Redesigning a nanobody against the ribosomal silencing factor RsfS

The target is RsfS from Gammaproteobacteria, a protein that binds the large ribosomal subunit and keeps it from joining the small one. Its site combines helices, strands and loops, with leucines and aromatic side chains lying near acidic ones.

Target sequence: MKKDSGKLKKLIIKILDDLKIEEIVALDVKPLTSITDFMIIGTGRSSRHIQSAAEKLIDEARKQGYRHLTLESDKGLGWTLVDFNDAIVHLMLPEARQLYALEKLWGTEKK

The binder is a nanobody of 121 residues, numbered sequentially along the chain rather than by an antibody scheme.

Starting sequence: QVQLVESGGGLVQAGGSLRLSCAASGYTSDIYHMGWFRQAPGKEREGVAAMNVQDDKTLYADSVKGRFTISRDKGKNTVYLQMDSLKPEDTATYYCAASLYPLARGSLAHWGQGTQVTVSS

Predicted structure:
């Protein structure tokens, strides 16, 4: 399971799309850090939506043989994170996504 | 190591104001985000305000919008939470938190010891 993080990334993106998570971005962070292979960022419509989507993502991924390490969330500021080791999934409300700006930190600011 | 020290808590009547401070020391050059979180007895900890230290953008929980203001001293790695129009529901231990890696594991990397805010009616 661990050797094919590209397969995990594709599975997560499909599940999130089915759950109506919007503006899904997957960043290949292997050249930048050893923490994980991919950062996957998506936008939800409400705190309930992002929490429900994270729980369903965990369940669907488990059915395909992918276990999560942690689920963490903050209802006040509107973010939820699921750590699958080889991918880390961030589900955020629009304002939280703009504040944390993970795409700028992990994305194409460098070549 | 980063250390965070909160100060400024206390007892205040409803409608009053307090200003919390959070001083960061140690290896602070890698801090990307700072925020204020609170936890009341028997409740989950919740974020109330956050700041991106790269561009000073701010984010507030709906429950504190218009009443609380996060700010910082440029160059001192100190953030503040100005709390106005306080309500008994704001009673909690308030924690400052900083992230050296932007939510890489979802856990906030460093937390202060907390400062108590008690709002009496």
């Amino acid at each position: 399971m661990k050797k094919d993080s590209g397969k995990l990334k594709k599975l997560i993106i499909k599940i999130l799309d089915d759950l109506k998570i919007e503006e899904i971005v997957a960043l290949d962070v292997k050249p930048l850090t050893s923490i994980t292979d991919f950062m996957i960022i998506g936008t939800g419509r409400s705190s309930r939506h992002i929490q429900s989507a994270a729980e369903k993502l965990i369940d669907e991924a488990r059915k395909q043989g992918y276990r999560h390490l942690t689920l963490e969330s903050d209802k006040g500021l509107g973010w939820t994170l699921v750590d699958f080791n080889d991918a880390i999934v961030h589900l955020m409300l629009p304002e939280a996504r703009q504040l944390y700006a993970l795409e700028k930190l992990w994305g194409t600011e460098k070549k | 190591q980063v250390q965070l020290v909160e100060s400024g808590g206390g007892l205040v009547q409803a409608g009053g104001s307090l200003r919390l401070s959070c001083a960061a020391s140690g290896y602070t050059s890698d801090i990307y985000h700072m925020g204020w979180f609170r936890q009341a007895p028997g409740k989950e900890r919740e974020g109330v305000a956050a700041m991106n230290v790269q561009d000073d953008k701010t984010l507030y929980a709906d429950s504190v919008k218009g009443r609380f203001t996060i700010s910082r001293d440029k160059g001192k790695n100190t953030v503040y939470l100005q709390m106005d129009s306080l309500k008994p529901e704001d009673t909690a231990t308030y924690y400052c938190a900083a992230s050296l890696y932007p939510l890489a594991r979802g856990s906030l990397a460093h937390w202060g010891q907390g400062t108590q805010v008690t709002v009496s009616s």

All structures and changes in binding described here are computed, and none has been checked by experiment. Each design makes one or two replacements in the parent sequence, meaning the best one so far, and is compared with it.

What does N52→Y do in the binder's CDR2?

Prediction: A large loss. The parent's N52 lies against target L99 and hydrogen bonds to its backbone. With tyrosine, no reliable complex is modelled. The ring is probably too large for a spot where a short amide reaches the target's main chain.

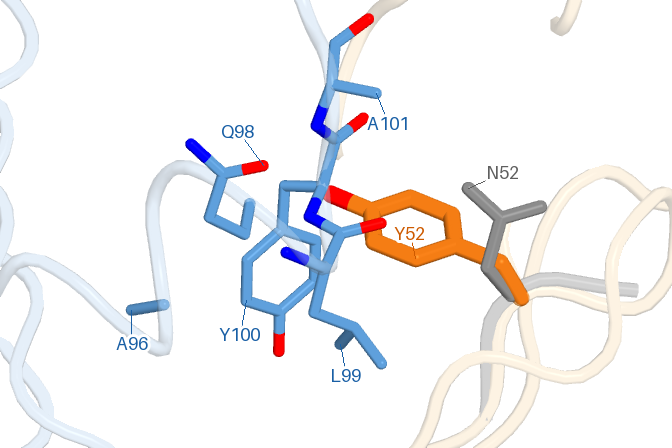
N52→Y laid onto the parent's pose near target L99 and Y100, with the old side chain gray, the new one orange and target residues blue. The close-ups each come from a single predicted structure, whose polar contacts are dashed; the text goes by what most predictions agree on, which may be fewer bonds.

How does K57→V, also in CDR2, compare?

Prediction: Binding is about the same. Lysine only grazes target L99, whereas valine packs against it, and binder A50 now does too. The extra nonpolar contact brings no clear benefit, so K57 stays.

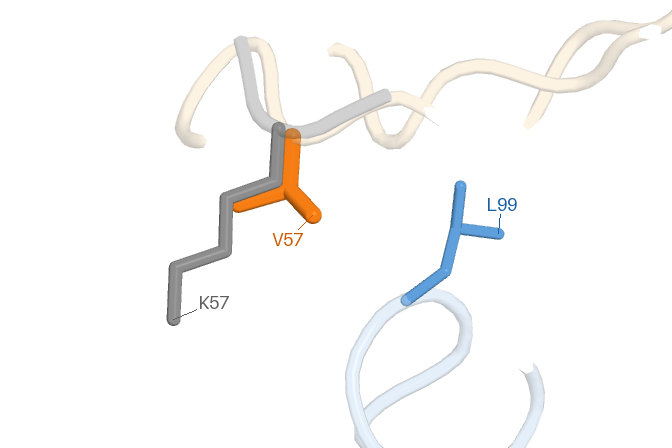
K57→V beside target L99.

What follows from A50→W/M51→Y in CDR2?

Prediction: This is a much poorer predicted binder. Binder A50 lightly touches target L77, L99 and Y100, and binder M51 brushes the same L99. The variant has no dependable pose. Crowding by the new rings is plausible, though either could be responsible.

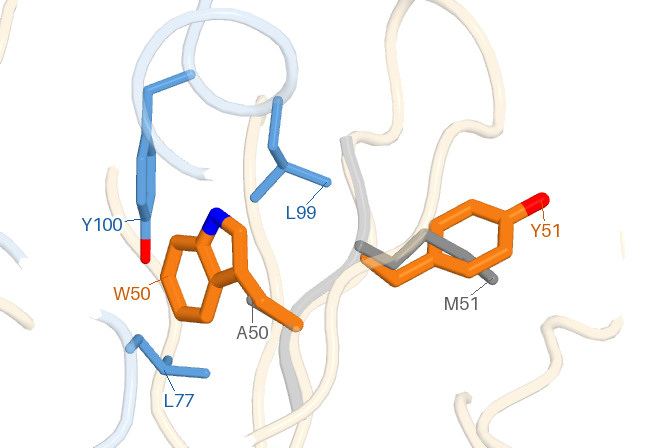
A50→W/M51→Y laid onto the parent's pose, with target L77, L99 and Y100.

What is the effect of Q54→E/L103→Y, in CDR2 and CDR3?

Prediction: A gain. Binder position 54 makes no lasting target contact as either residue. At 103, leucine packs against target Y100, while tyrosine only skims target I35. These contacts do not explain the improvement, and neither replacement can be credited alone. Both enter the parent sequence.

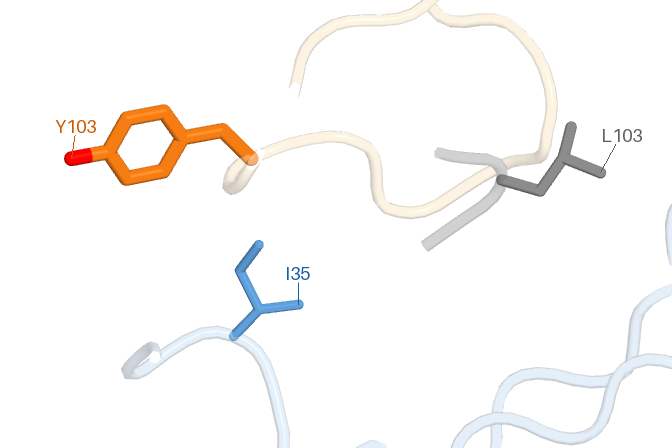
L103→Y near target I35, with the old binder laid onto the new pose.

How does the binder respond to Y101→F/S107→D in CDR3?

Prediction: The pair is expected to hurt badly. The pose shifts, and the ring at binder 101 trades target W106 for target M39. Binder R105 also loses its hydrogen bond to the backbone of target N85. Neither serine nor aspartate at 107 holds a steady contact here. The missing hydroxyl or a new negative charge near an acidic surface could be the cause.

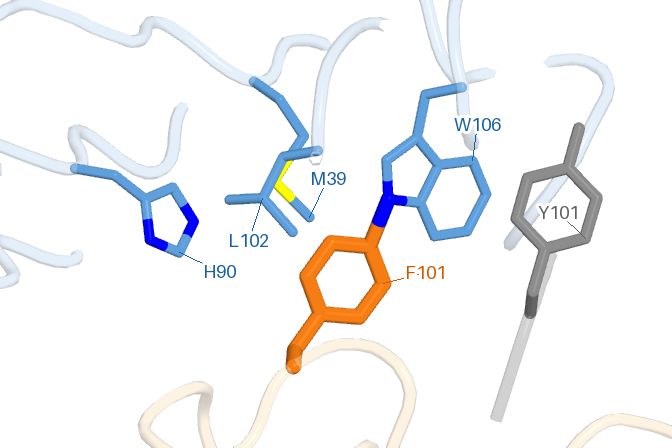
Y101→F with target M39 and W106, the old binder laid onto the new pose.

What happens with L100→K/G106→R in CDR3?

Prediction: Binding suffers a large predicted loss. Binder L100 has no steady target contact, and lysine there only brushes target L105. Glycine and arginine at binder 106 both graze target E72. Such faint contacts leave the loss unexplained.

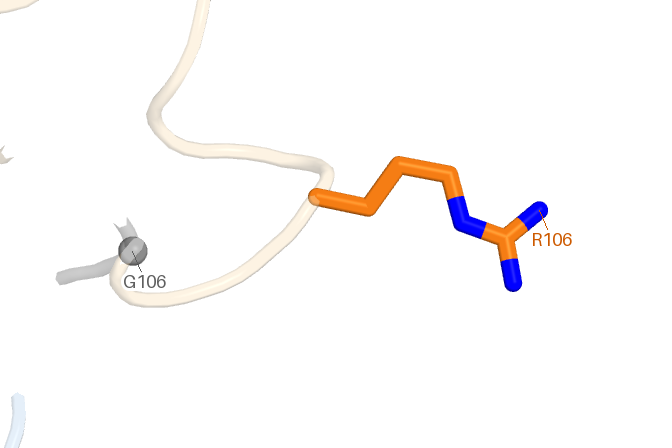
G106→R with the old binder laid onto the new pose and no target residue close enough to be drawn.

And with G106→L/S107→H in the same loop?

Prediction: The design is a far poorer predicted binder. The parent's G106 just reaches target E72, and its S107 has no lasting partner. The variant cannot be placed with confidence, so the contacts do not show which replacement is at fault.

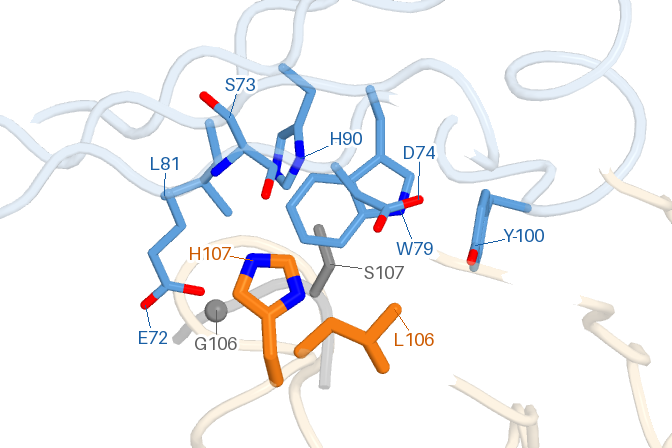
G106→L/S107→H laid onto the parent's pose near target E72, W79 and Y100.

Does T58→K in CDR2 make a difference?

Prediction: Essentially none. Threonine and lysine both touch target L99 only lightly, suggesting that this side chain contributes little to the interface. T58 remains.

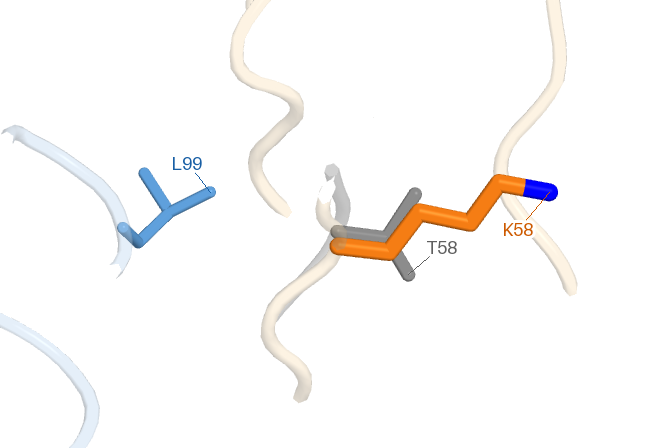
T58→K beside target L99.

What comes of L59→Q/R105→N, in CDR2 and CDR3?

Prediction: A large loss, with no reliable pose. Binder L59 nestles against target L77, E95, A96 and L99. Binder R105 forms a salt bridge with target D83 and hydrogen bonds to the I35 backbone and to both backbone and side chain of N85. Glutamine puts a polar group among leucines, and asparagine lacks arginine's reach and charge. Either could account for the result.

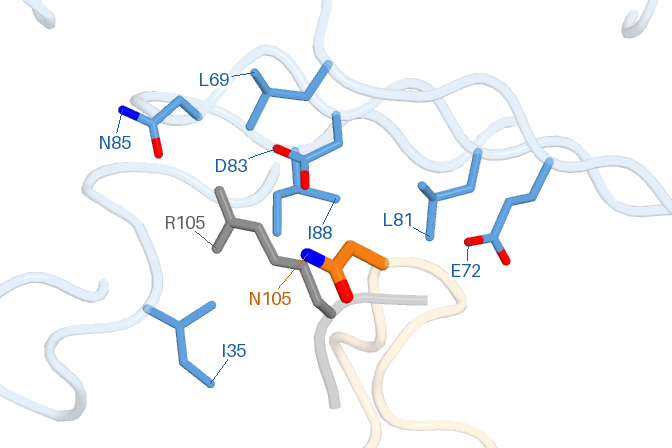
R105→N laid onto the parent's pose, with target I35, D83 and N85.

How does G106→R/L108→Y in CDR3 fare?

Prediction: This is a better predicted binder. Where binder L108 has no steady contact, tyrosine packs against target W79 and Y100 and hydrogen bonds to the latter. Binder R106 settles against target E72, and binder S107 gains hydrogen bonds to that glutamate, although framework F37 loses contact with target L77.

An aromatic ring suits the target's aromatic pair, and a positive charge suits E72, but this design does not separate their contributions. G106→R is also part of an earlier loss, so its companion replacement evidently matters. Both replacements join the parent sequence.

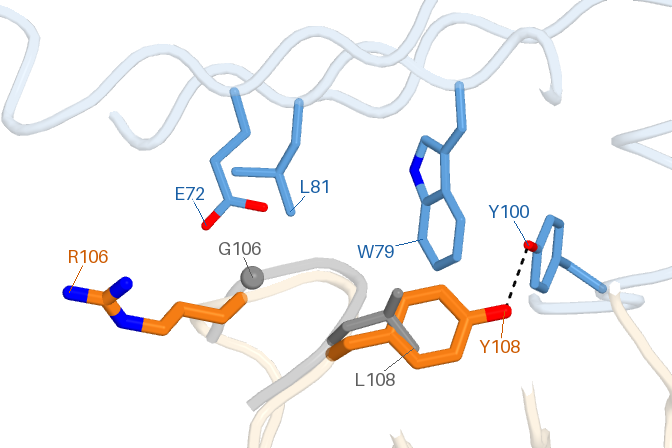
G106→R/L108→Y with target E72, W79, L81 and Y100.

What does Y108→E do to this parent?

Prediction: It is expected to hurt greatly. Glutamate gives up the contacts with target W79 and Y100 and merely brushes target I35. Binder R105 loses its packing on I35 and its hydrogen bonds to target N85. Binder R106 gains a hydrogen bond to target E72 and a salt bridge with target D74, and binder F37 returns to target L77, but these do not compensate. This single replacement shows that the model values tyrosine here, probably for its fit against the aromatic pair.

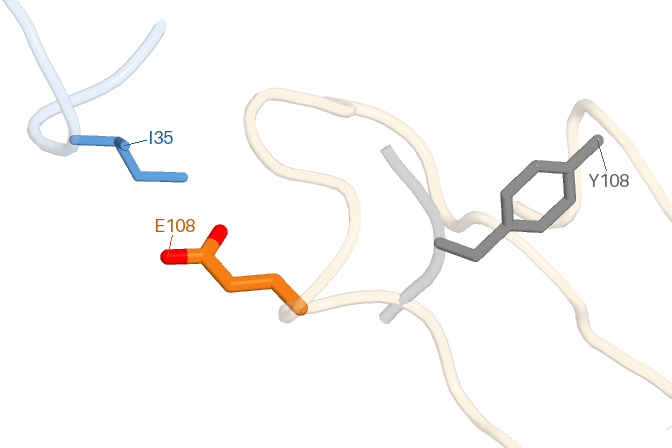
Y108→E near target I35, with the old binder laid onto the new pose.

Where does T58→M/Y108→F leave the binder?

Prediction: At a loss, though a smaller one than with glutamate. Binder F108 still packs against target W79 and Y100 but has no hydroxyl for the hydrogen bond. Methionine at binder 58 grazes target L99 just as threonine does. The missing bond is the likelier explanation, although the two replacements are not separated.

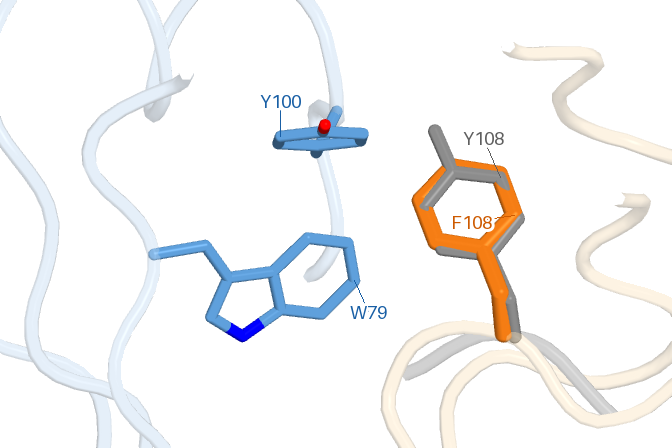
Y108→F with target W79 and Y100.

What about L59→F/R105→S?

Prediction: A much poorer predicted binder results, with no trustworthy pose. In this parent, R105 packs against target I35, D83 and I88 alongside its salt bridge and hydrogen bonds, a spread that serine is too short to cover. Phenylalanine may also overfill the space binder L59 occupies beside target L77 and L99.

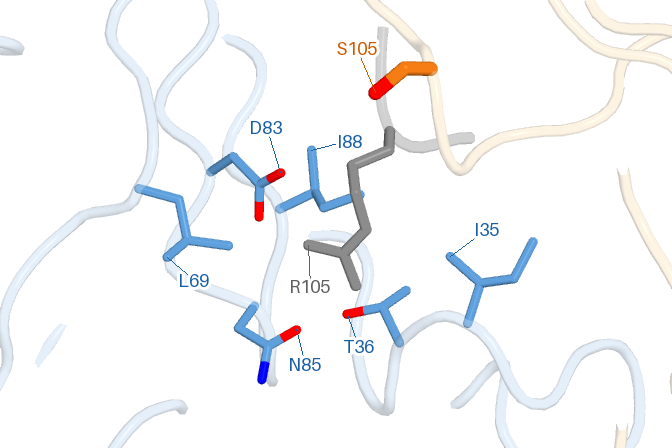
R105→S with target I35, D83, N85 and I88.

How does T58→I/L59→I in CDR2 compare?

Prediction: The pair is expected to hurt. Binder I59 meets the same target residues as leucine, namely L77, E95, A96 and L99, and binder 58 still only skims L99. The contacts offer no clear reason. Isoleucine branches closer to the backbone, which may fit less well at either position.

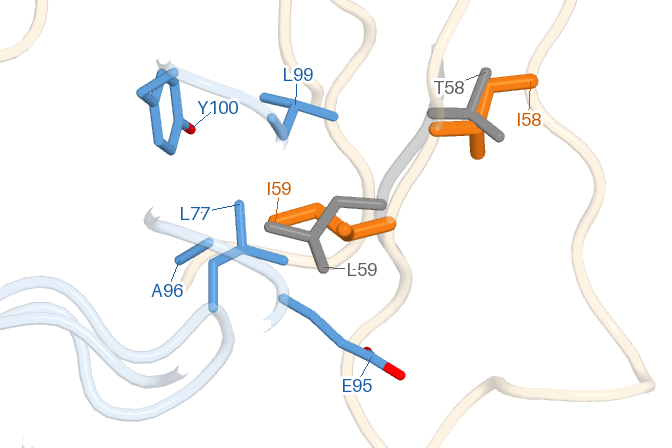
T58→I/L59→I with target L77, E95, A96 and L99.

What does T58→L do on its own?

Prediction: Binding is effectively unchanged. Leucine makes the same faint contact with target L99 as threonine. Since lysine is also neutral, binder 58 appears tolerant, and the parent keeps T58.

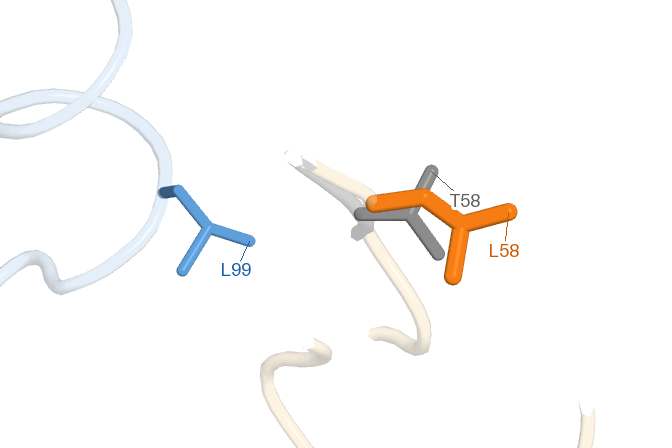
T58→L beside target L99.

What is the result of L59→F/P102→Y, in CDR2 and CDR3?

Prediction: A large loss, and no pose can be assigned confidently. Binder L59 packs against target L77, E95, A96 and L99, while binder P102 lightly touches target I35 and W106. Both designs containing F59 fare very poorly, consistent with crowding, but removing proline could also change the shape of CDR3.

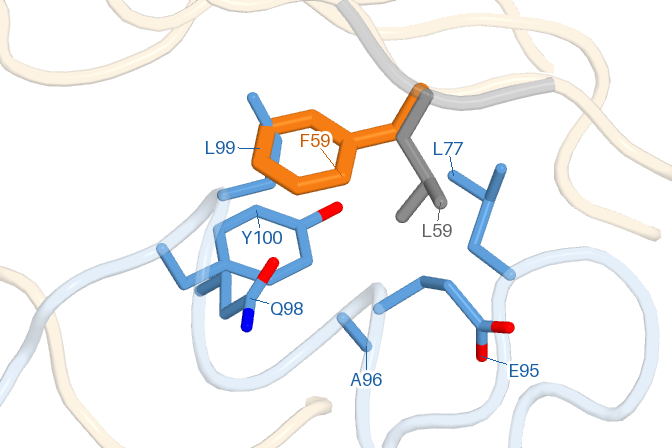
L59→F laid onto the parent's pose, with target L77, E95, A96 and L99.

Does R106→K in CDR3 change anything?

Prediction: No appreciable change. Arginine packs against target E72, while lysine only brushes E72 and target L81. Close packing at binder 106 therefore seems dispensable, at least while the positive charge is kept. R106 stays.

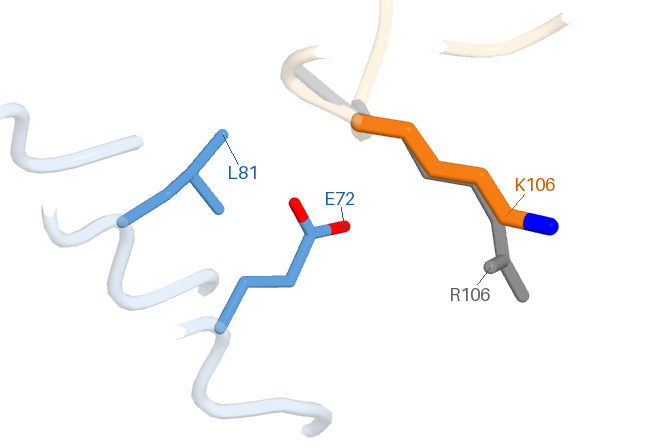
R106→K with target E72 and L81.

What happens with S107→L in CDR3?

Prediction: Leucine is expected to help. Serine hydrogen bonds to target E72 and touches target W79. Leucine gives up those bonds but packs against target W79, Y100 and L102, and binder F37 regains target L77. Covering this nonpolar patch appears to be worth more than the lost bonds. The earlier designs with aspartate or histidine here fit that reading, though each has a second replacement. L107 enters the parent sequence.

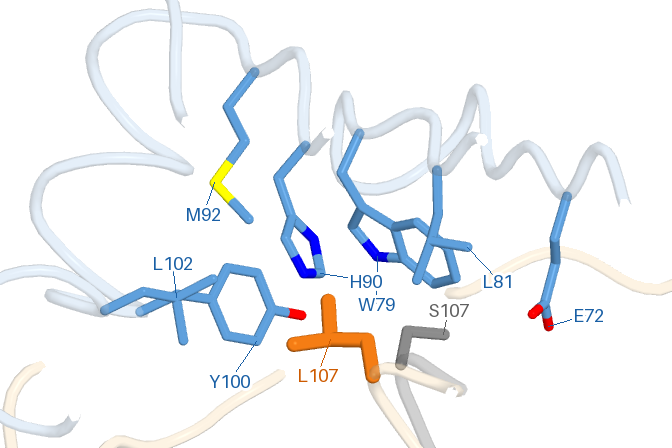
S107→L with target E72, W79, Y100 and L102.

How does N52→Q/Y108→A, in CDR2 and CDR3, turn out?

Prediction: It brings a large loss. Glutamine at binder 52 drops the hydrogen bond to the backbone of target L99, and alanine at 108 no longer reaches target W79 or Y100. Elsewhere, binder H33 loses its bond to the backbone of target Y100, binder F37 leaves target L77, and binder Y101 leaves target W106. The interface loosens widely, and both replacements may contribute.

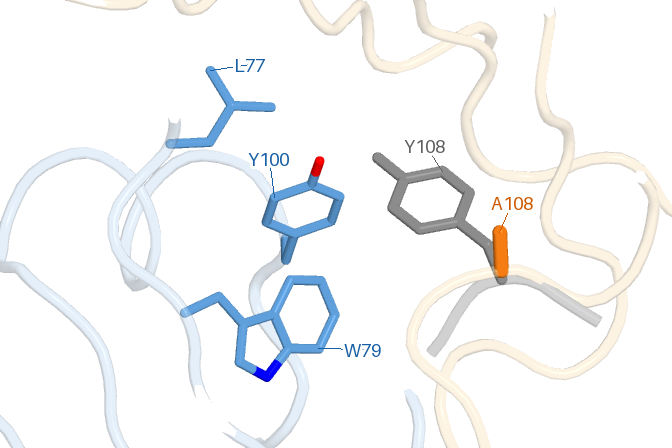
Y108→A with target L77, W79 and Y100.

The best design overall carries Q54→E/L103→Y/G106→R/S107→L/L108→Y. It is a far better predicted binder than the starting nanobody, and its interface is modelled with confidence.

Final sequence: QVQLVESGGGLVQAGGSLRLSCAASGYTSDIYHMGWFRQAPGKEREGVAAMNVEDDKTLYADSVKGRFTISRDKGKNTVYLQMDSLKPEDTATYYCAASLYPYARRLYAHWGQGTQVTVSS

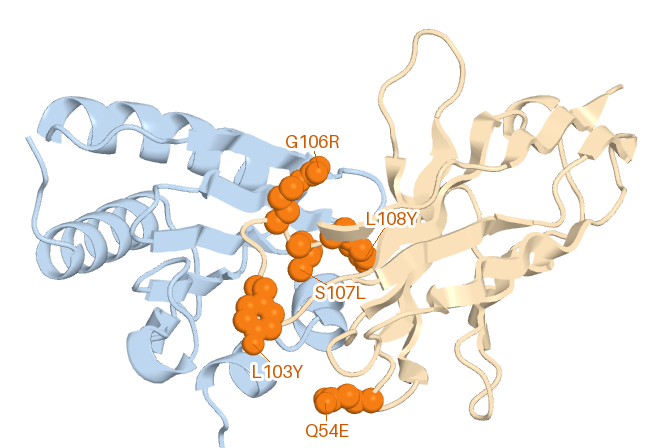
The final complex, with the target pale blue, the binder pale orange and side chains that differ from the start as orange spheres.

For this target, the predictions favor covering W79, Y100 and L102 from CDR3, with a nonpolar leucine at binder 107 and a tyrosine at 108 that both packs and hydrogen bonds. They favor keeping the long, positive R105 against target I35, D83 and N85, while binder 106 accepts arginine or lysine near target E72. In CDR2, they favor the short amide of N52 at the backbone of target L99, and L59 between target L77 and L99. Binder Y32, Y101 and P102 cover target L105 and W106, binder H33 bonds to the backbone of target Y100, and framework F37 meets target L77 and W79.

The predictions argue against tyrosine at binder 52 and glutamate at 108. On the weaker evidence of paired replacements, they also discourage large rings at binder 50 and 51, substitutes for L59, short side chains at 105 or 108, and aspartate or histidine at 107. The replacements tried at binder 57 and 58 offer no predicted gain.